# Swaps in a minibinder against methylmalonyl-CoA epimerase

The target is methylmalonyl-CoA epimerase from Bacteroidota.

Target sequence: MRKIEHIGIAVQDIDAAEATYTKLFGKGPYKREVVEDQGVVTSFFKCGPNKIELIAPLGVDSVLHEYFKKHRSGLHHMALAVYDIQAEIDRLVKEGFLPVSQTITQGADNRRIFFFHPKSTEGVLLELCQRID

Starting binder: MSVELRLEGDDRIVISVRDERGNVVLQVIIFIDREAGKIDALFLDISRGGPTWSWEEYDADDEEATLAEVLEVARRYVERFRRRRRRR

Structure prediction before any mutation:
């Protein structure tokens, strides 16, 4: 493992959660982003070299409504940057983690990404990512 | 957009939606756990920013019938996603 790339926190009300996390970090978010295709709004905080992302439902068609049927606000996903994504996938499979698929996905910002099922990680979707340079 | 279905082994079905650039933007992963008699569907949207997800577990006393039900749920999920992308 190289570093935590980001942590995603699912929240019900983006304005209230921003206020809470602004108090926690002593400064506000540096960006908001609306992902219309998912019906979510994401608020971005920095904590040292690490990113914290608050993700909230936006609109009645939000994909997060299904998530909140079974979950409360809290830790939603964790992205770990790795030096060799295939080697880390192989190691974690041997340790008993449930891979989402056997194929590495091309992600945004020229990154390779791979997911492990949240039931392997106490209800947190695990993402591995490796930049392609 | 293109939709691809791939069998991975005898216990996993991966449905992937790709945008015009070939990037995967949505997946539905169906896991068949024959020891437990369960089918698990993970719905994963990676179309922008960080991921969003949900998952559902189904009792698979009748594996074939339950799998057919889960595939229909997956089809509706993909169609709903494609409709959202078209409404811009």

All structures and binding effects here are predicted by computation; none has been measured.

## R6N+E8Q+I29V+D40N

This design is predicted to be neutral. Binder Q8 still touches target Q102 but loses its backbone hydrogen bond, N6 drifts off target T103, and V29 stays against target V100. N40 keeps the hydrogen bond to target H117, while binder E57 takes over the salt bridge to target K119, perhaps compensating. The starting binder remains the working design.

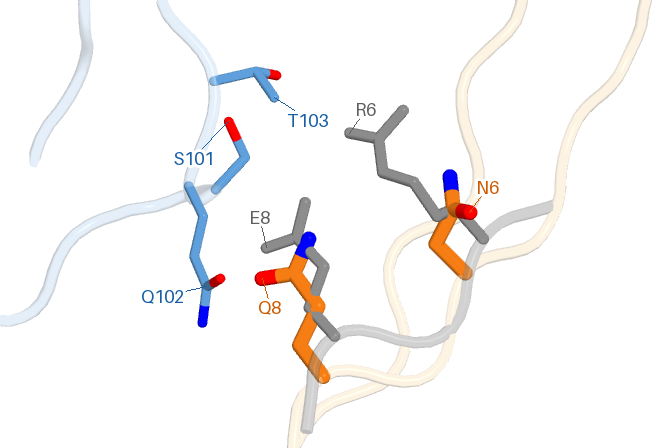
E8Q and R6N near target S101, Q102 and T103, with old side chains gray, new ones orange and target residues blue. Throughout, dashed lines are the polar contacts of just the one model drawn; the description keeps to bonds found in a majority of the models.

## P51V

P51V scores level with the working design and is not kept. Valine covers the same target residues as the loop proline (H77, F115 and L125), so either small nonpolar side chain seems to suit.

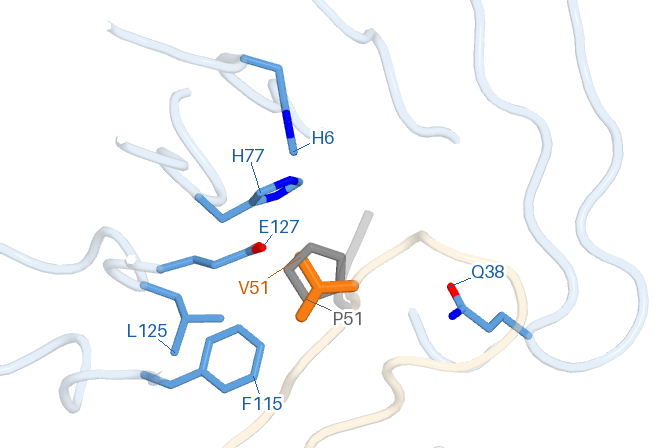
P51V beside target H77, F115 and L125.

## E8G+F31V+T52V+W53P

The prediction is a loss, with no reliable binding mode. Binder W53 had nestled among target Y67, H76, P118 and L125, and a proline both removes that ring and suits a strand poorly. That is a plausible cause, but the other swaps also strip hydrogen-bonding groups or bulk.

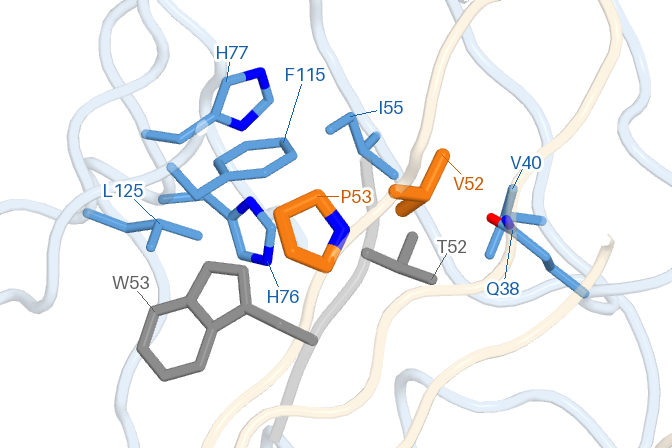
W53P and T52V near target Q38, H76 and L125.

## R84K

R84K makes no appreciable difference to the prediction and is dropped. The helix arginine hydrogen-bonds to the backbone of target D37, whereas lysine only grazes D37 and D61. That bond looks dispensable.

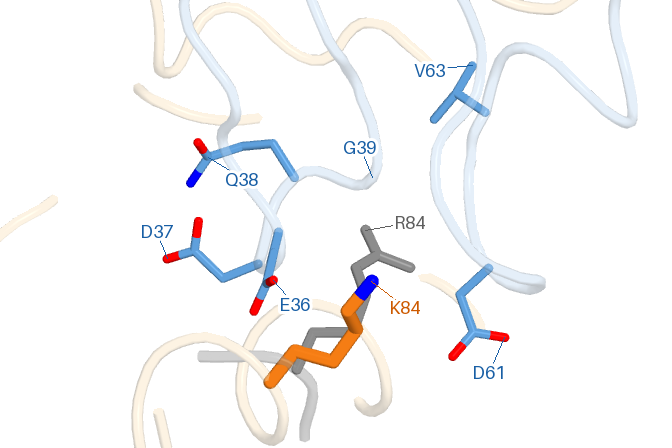
R84K near target D37 and D61.

## L42F+P51V+W53Y+W55E

This set comes out far ahead in the prediction and becomes the working design. Binder F42 keeps leucine's contacts with target H117 and P118 and also reaches V100. Y53 fills the tryptophan's site, though without its hydrogen bonds to target H76. E55 trades tryptophan's packing for a hydrogen bond to target H117 and a backbone one to K70. Binder S16 and Q27 also gain hydrogen bonds to target Q102.

P51V was neutral alone, which points toward the other swaps, but none can be credited individually.

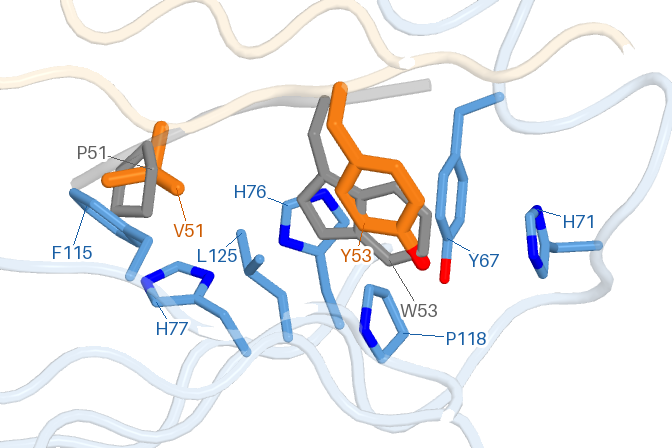
W53Y and P51V among target Y67, H76, H77 and F115.

## F42Y

F42Y scores far below the working design, and the model cannot place the binder reliably. The phenylalanine lies against target V100, H117 and P118. The added hydroxyl presumably crowds this snug, largely nonpolar site or is costly to bury there.

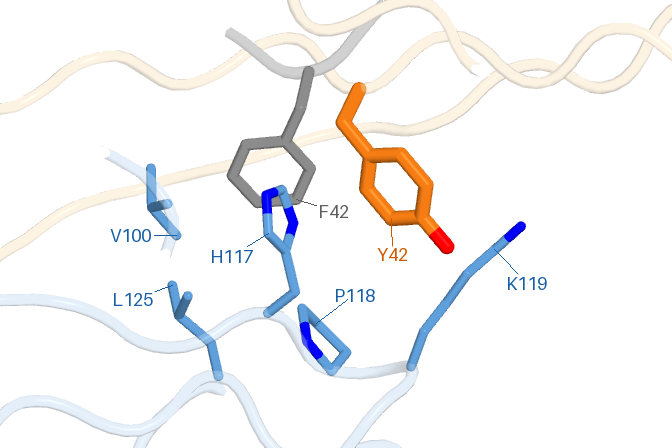
F42Y against target V100, H117 and P118.

## V14H+V51Y+T52D+R84N

A large predicted loss follows, leaving the binding mode uncertain. Y51 demands much more room beside target H77 and F115, and D52 brings charge to where threonine touched target V63 and L64. Either could hurt, as could the bulkier H14 by target Q102.

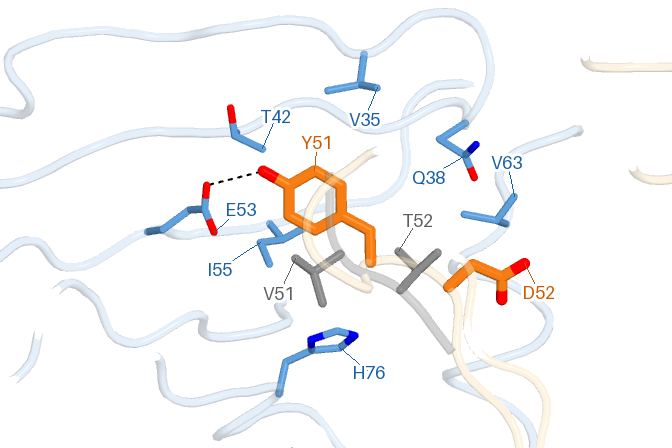
V51Y and T52D near target Q38, V63 and H76.

## Y53R

Y53R is predicted to be strongly deleterious, and no dependable complex emerges. Target Y67, H76, P118 and L125 accommodated both tryptophan and tyrosine, so they probably favor a flat aromatic face over a flexible, charged chain.

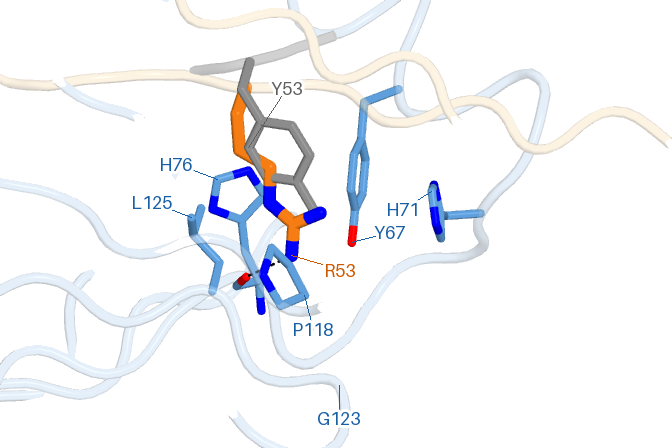
Y53R among target Y67, H76, P118 and L125.

## E8D+S16R+F31I+R85E

These swaps come out far behind in the prediction. Binder I31 keeps target L98 but no longer reaches V100 or H117. E85 replaces a salt bridge to target D37 with a like charge, which should repel. R16 moves its hydrogen bond from target Q102 to T103, and D8 stays marginal. Lost packing and repulsion are the likeliest costs.

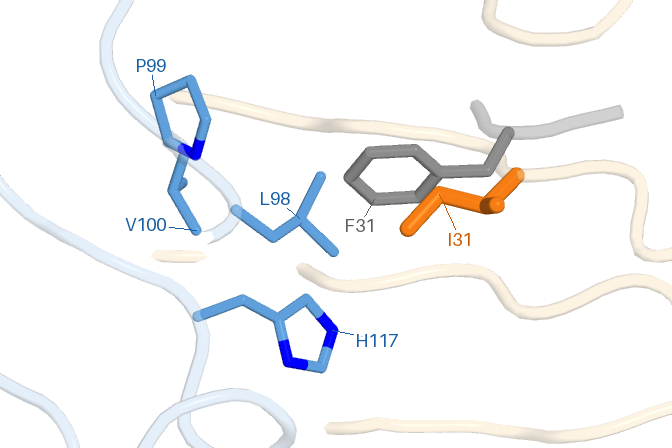
F31I beside target L98, V100 and H117.

## E8R+F42V+Y53E+E56D

This design scores far below the working design, with no trustworthy placement. It removes both aromatic rings that rest on target P118, likely leaving that patch poorly covered. The shorter D56 may also strain the salt bridge to target K70.

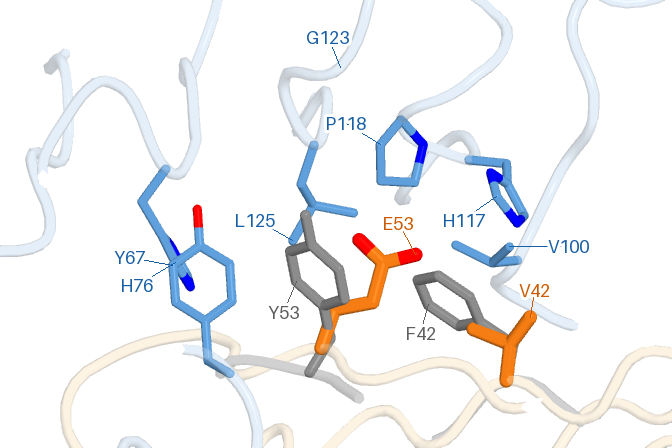
Y53E and F42V, laid onto the earlier design's pose, near target Y67, V100 and P118.

## R12V+S16N+T52Q+R85N

The result is a large predicted loss without a settled binding mode. Binder R12 had hydrogen-bonded to the backbone of target P99, which a valine side chain cannot do, and N85 cannot form a salt bridge to target D37. Q52 may also be too long beside target V63 and L64.

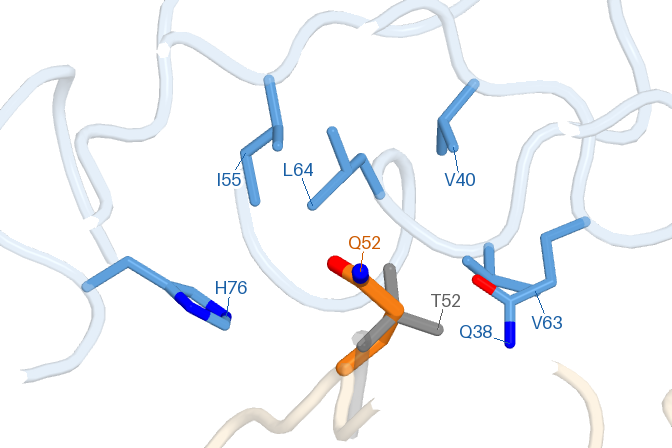
T52Q near target Q38, V63 and L64.

## N23K+I29D+V51D+S54R

Together these are predicted to be strongly deleterious, and the complex is uncertain. D29 and D51 put carboxylates where nonpolar side chains met target V100 and F115, respectively. Burying those charges is the likelier problem, since binder N23 and S54 hardly reached the target.

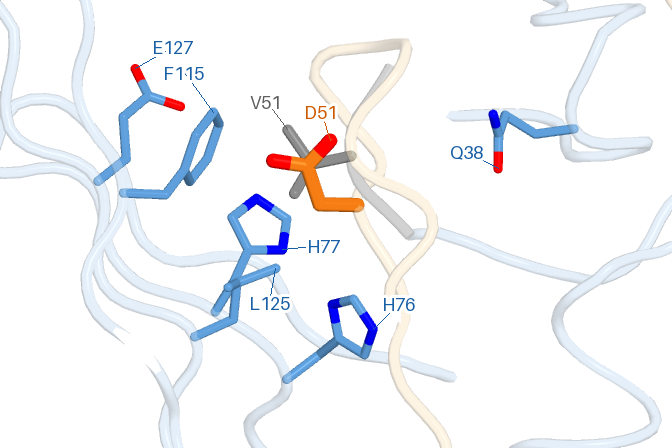
V51D near target H77, F115 and E127.

## R12Y+N23Q+T52F+Y53F

In the prediction this design falls far behind and finds no reliable fit. F52 may overfill threonine's spot by target Q38, V63 and L64, and Y12 replaces the arginine that bonded to target P99. F53 keeps its ring, and the effect of losing its hydroxyl cannot be separated out.

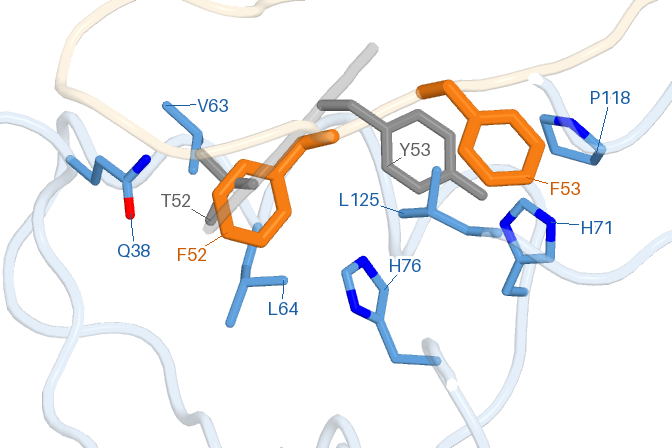
T52F and Y53F near target V63, L64, H76 and P118.

## I29A

I29A scores far above the working design and is carried forward. Alanine still touches target V100, and its neighbors gain contacts: binder Q27 with target V100, R12 with target P99, and R18 through a hydrogen bond to target T103. Trimming the side chain may let the sheet settle closer. Valine, tried in an earlier neutral combination, may not have trimmed enough.

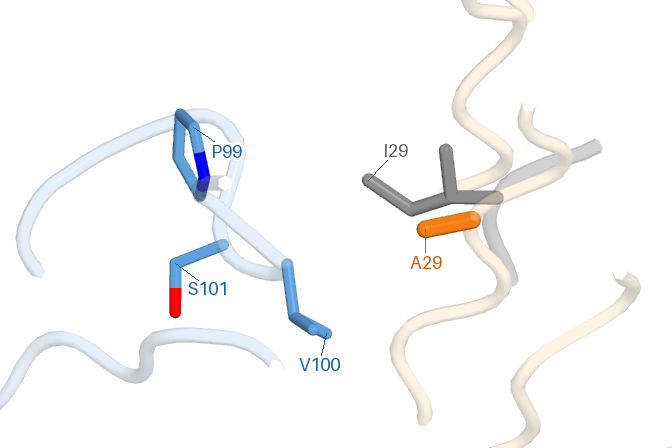
I29A beside target P99, V100 and S101.

## F42Y+S54I+E56R+R85L

The predicted loss is large, and the binder shifts position. Y42 keeps its packing and hydrogen-bonds to target H117, yet this swap already cost heavily alone. R56 trades a salt bridge with target K70 for one with E66, close to the like-charged K69, while I54 leans on E66. L85 loses target D37, and binder R12 lets go of target P99. Forming new bonds does not guarantee a better interface.

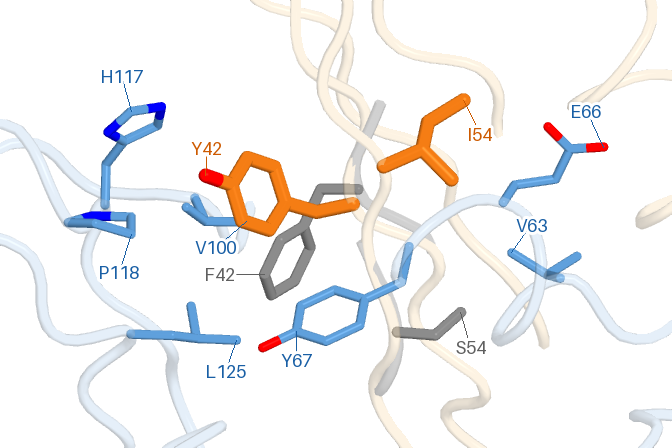
F42Y and S54I near target E66, H117 and P118, with the old binder laid onto the new pose.

## F42W

F42W comes out far behind in the prediction, with no convincing docked arrangement. Binder F42 now sits among target V100, H117, P118 and L125. Like tyrosine, tryptophan adds size and a polar group, which this site apparently tolerates poorly.

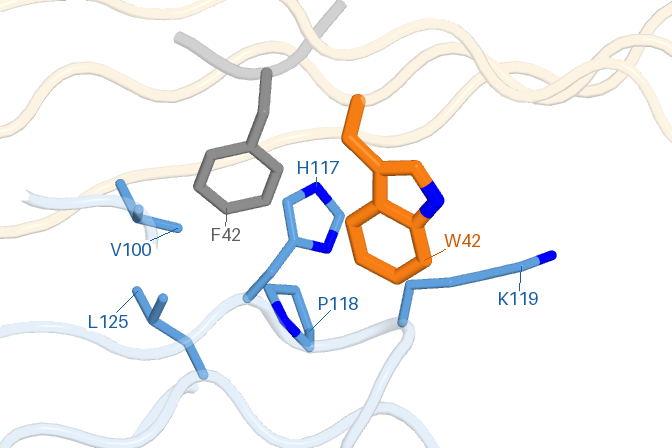
F42W against target V100, H117, P118 and L125.

## F31R+I46S+D61G+R82L

This combination is predicted to be strongly deleterious, and the binder moves. R31 gives up target V100 and H117 for L98 and brings positive charge near target K119. S46 only brushes target F115, where isoleucine sat firmly. Binder positions 61 and 82 make no lasting target contact either way, so lost nonpolar packing and repulsion are the more obvious explanations.

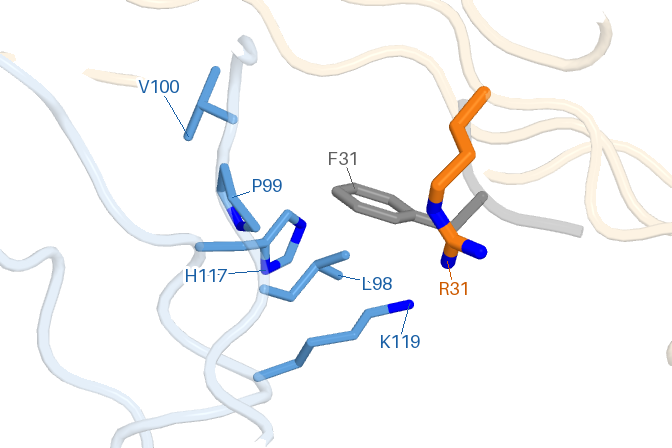
F31R near target L98, H117 and K119.

## R12A+V24E+Y53F+S54V

The design scores far below the working design and cannot be placed with confidence. A12 is too short for arginine's contacts with target P99, and E24 puts charge where valine rested on target T105. Y53F again appears in a losing set, but both sets also remove binder R12, so its role stays unresolved.

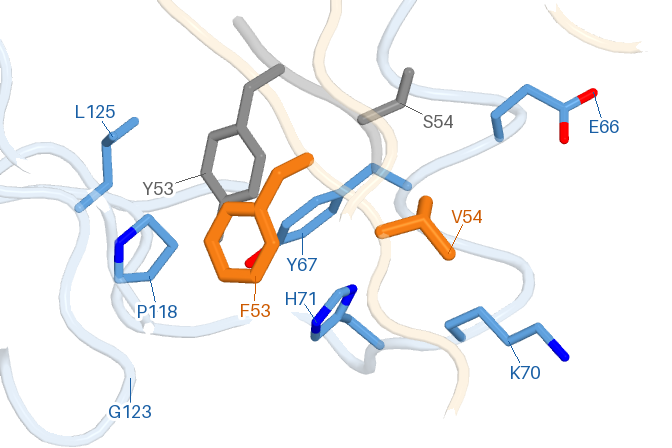
Y53F and S54V near target E66, Y67 and P118.

## R12M+V24I+L44V+R84W

These swaps give a large predicted loss and no dependable binding mode. M12 cannot replace arginine's hydrogen bond to target P99, and V44 may fall short of target V100 and F115, which leucine spanned. I24 and W84 add bulk near target T105 and V63, respectively, so the blame cannot be assigned.

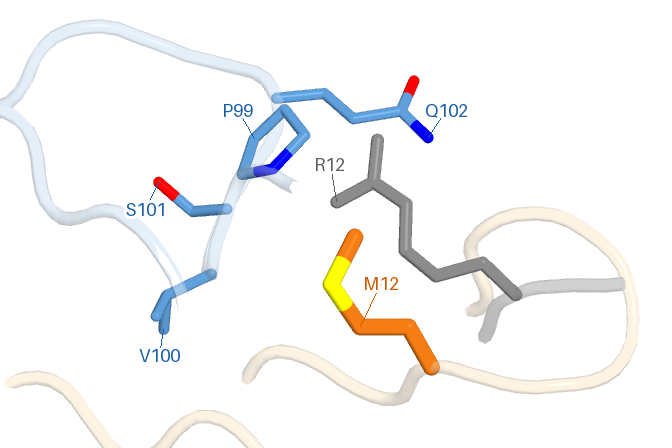
R12M beside target P99, V100 and S101.

## The best design

The best design carries I29A+L42F+P51V+W53Y+W55E. It scores far above the start, with a confidently modelled interface.

Final binder: MSVELRLEGDDRIVISVRDERGNVVLQVAIFIDREAGKIDAFFLDISRGGVTYSEEEYDADDEEATLAEVLEVARRYVERFRRRRRRR

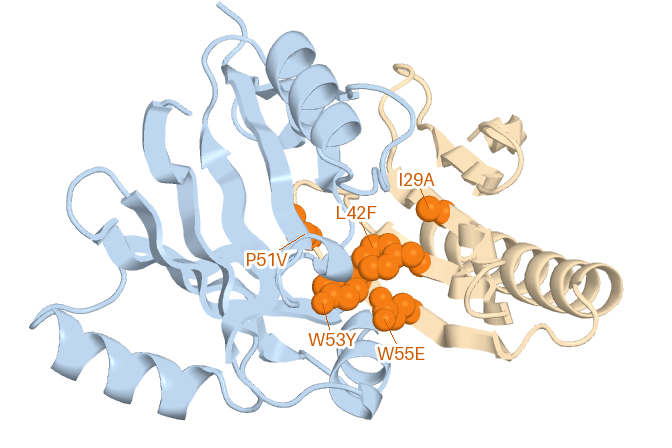
The final complex, with the target pale blue, the binder pale orange and side chains that differ from the start as orange spheres.

## What this target wants

The predictions favor a binder sheet that covers target V100, F115, H117, P118 and L125 with closely fitted, mostly nonpolar side chains. Single swaps give the firmest evidence. Binder position 42 favors phenylalanine over tyrosine or tryptophan, position 53 favors tyrosine over arginine, and position 29 favors alanine over isoleucine. Position 51 accepts proline or valine.

Combined swaps suggest, less firmly, keeping binder F31, L44 and I46 for packing and a compact T52 by target V63 and L64. Around this core, the models favor polar partners: binder R12 for the backbone of target P99, E55 for target H117, E56 for target K70 and R85 for target D37. Every design that replaces R12 scores far lower, though always with other swaps. Binder position 84 and the original contacts of E8 appear more forgiving.

The predictions argue against burying charge in the nonpolar patch, placing like charges beside target D37 or K119, and adding bulk where the fit is already close.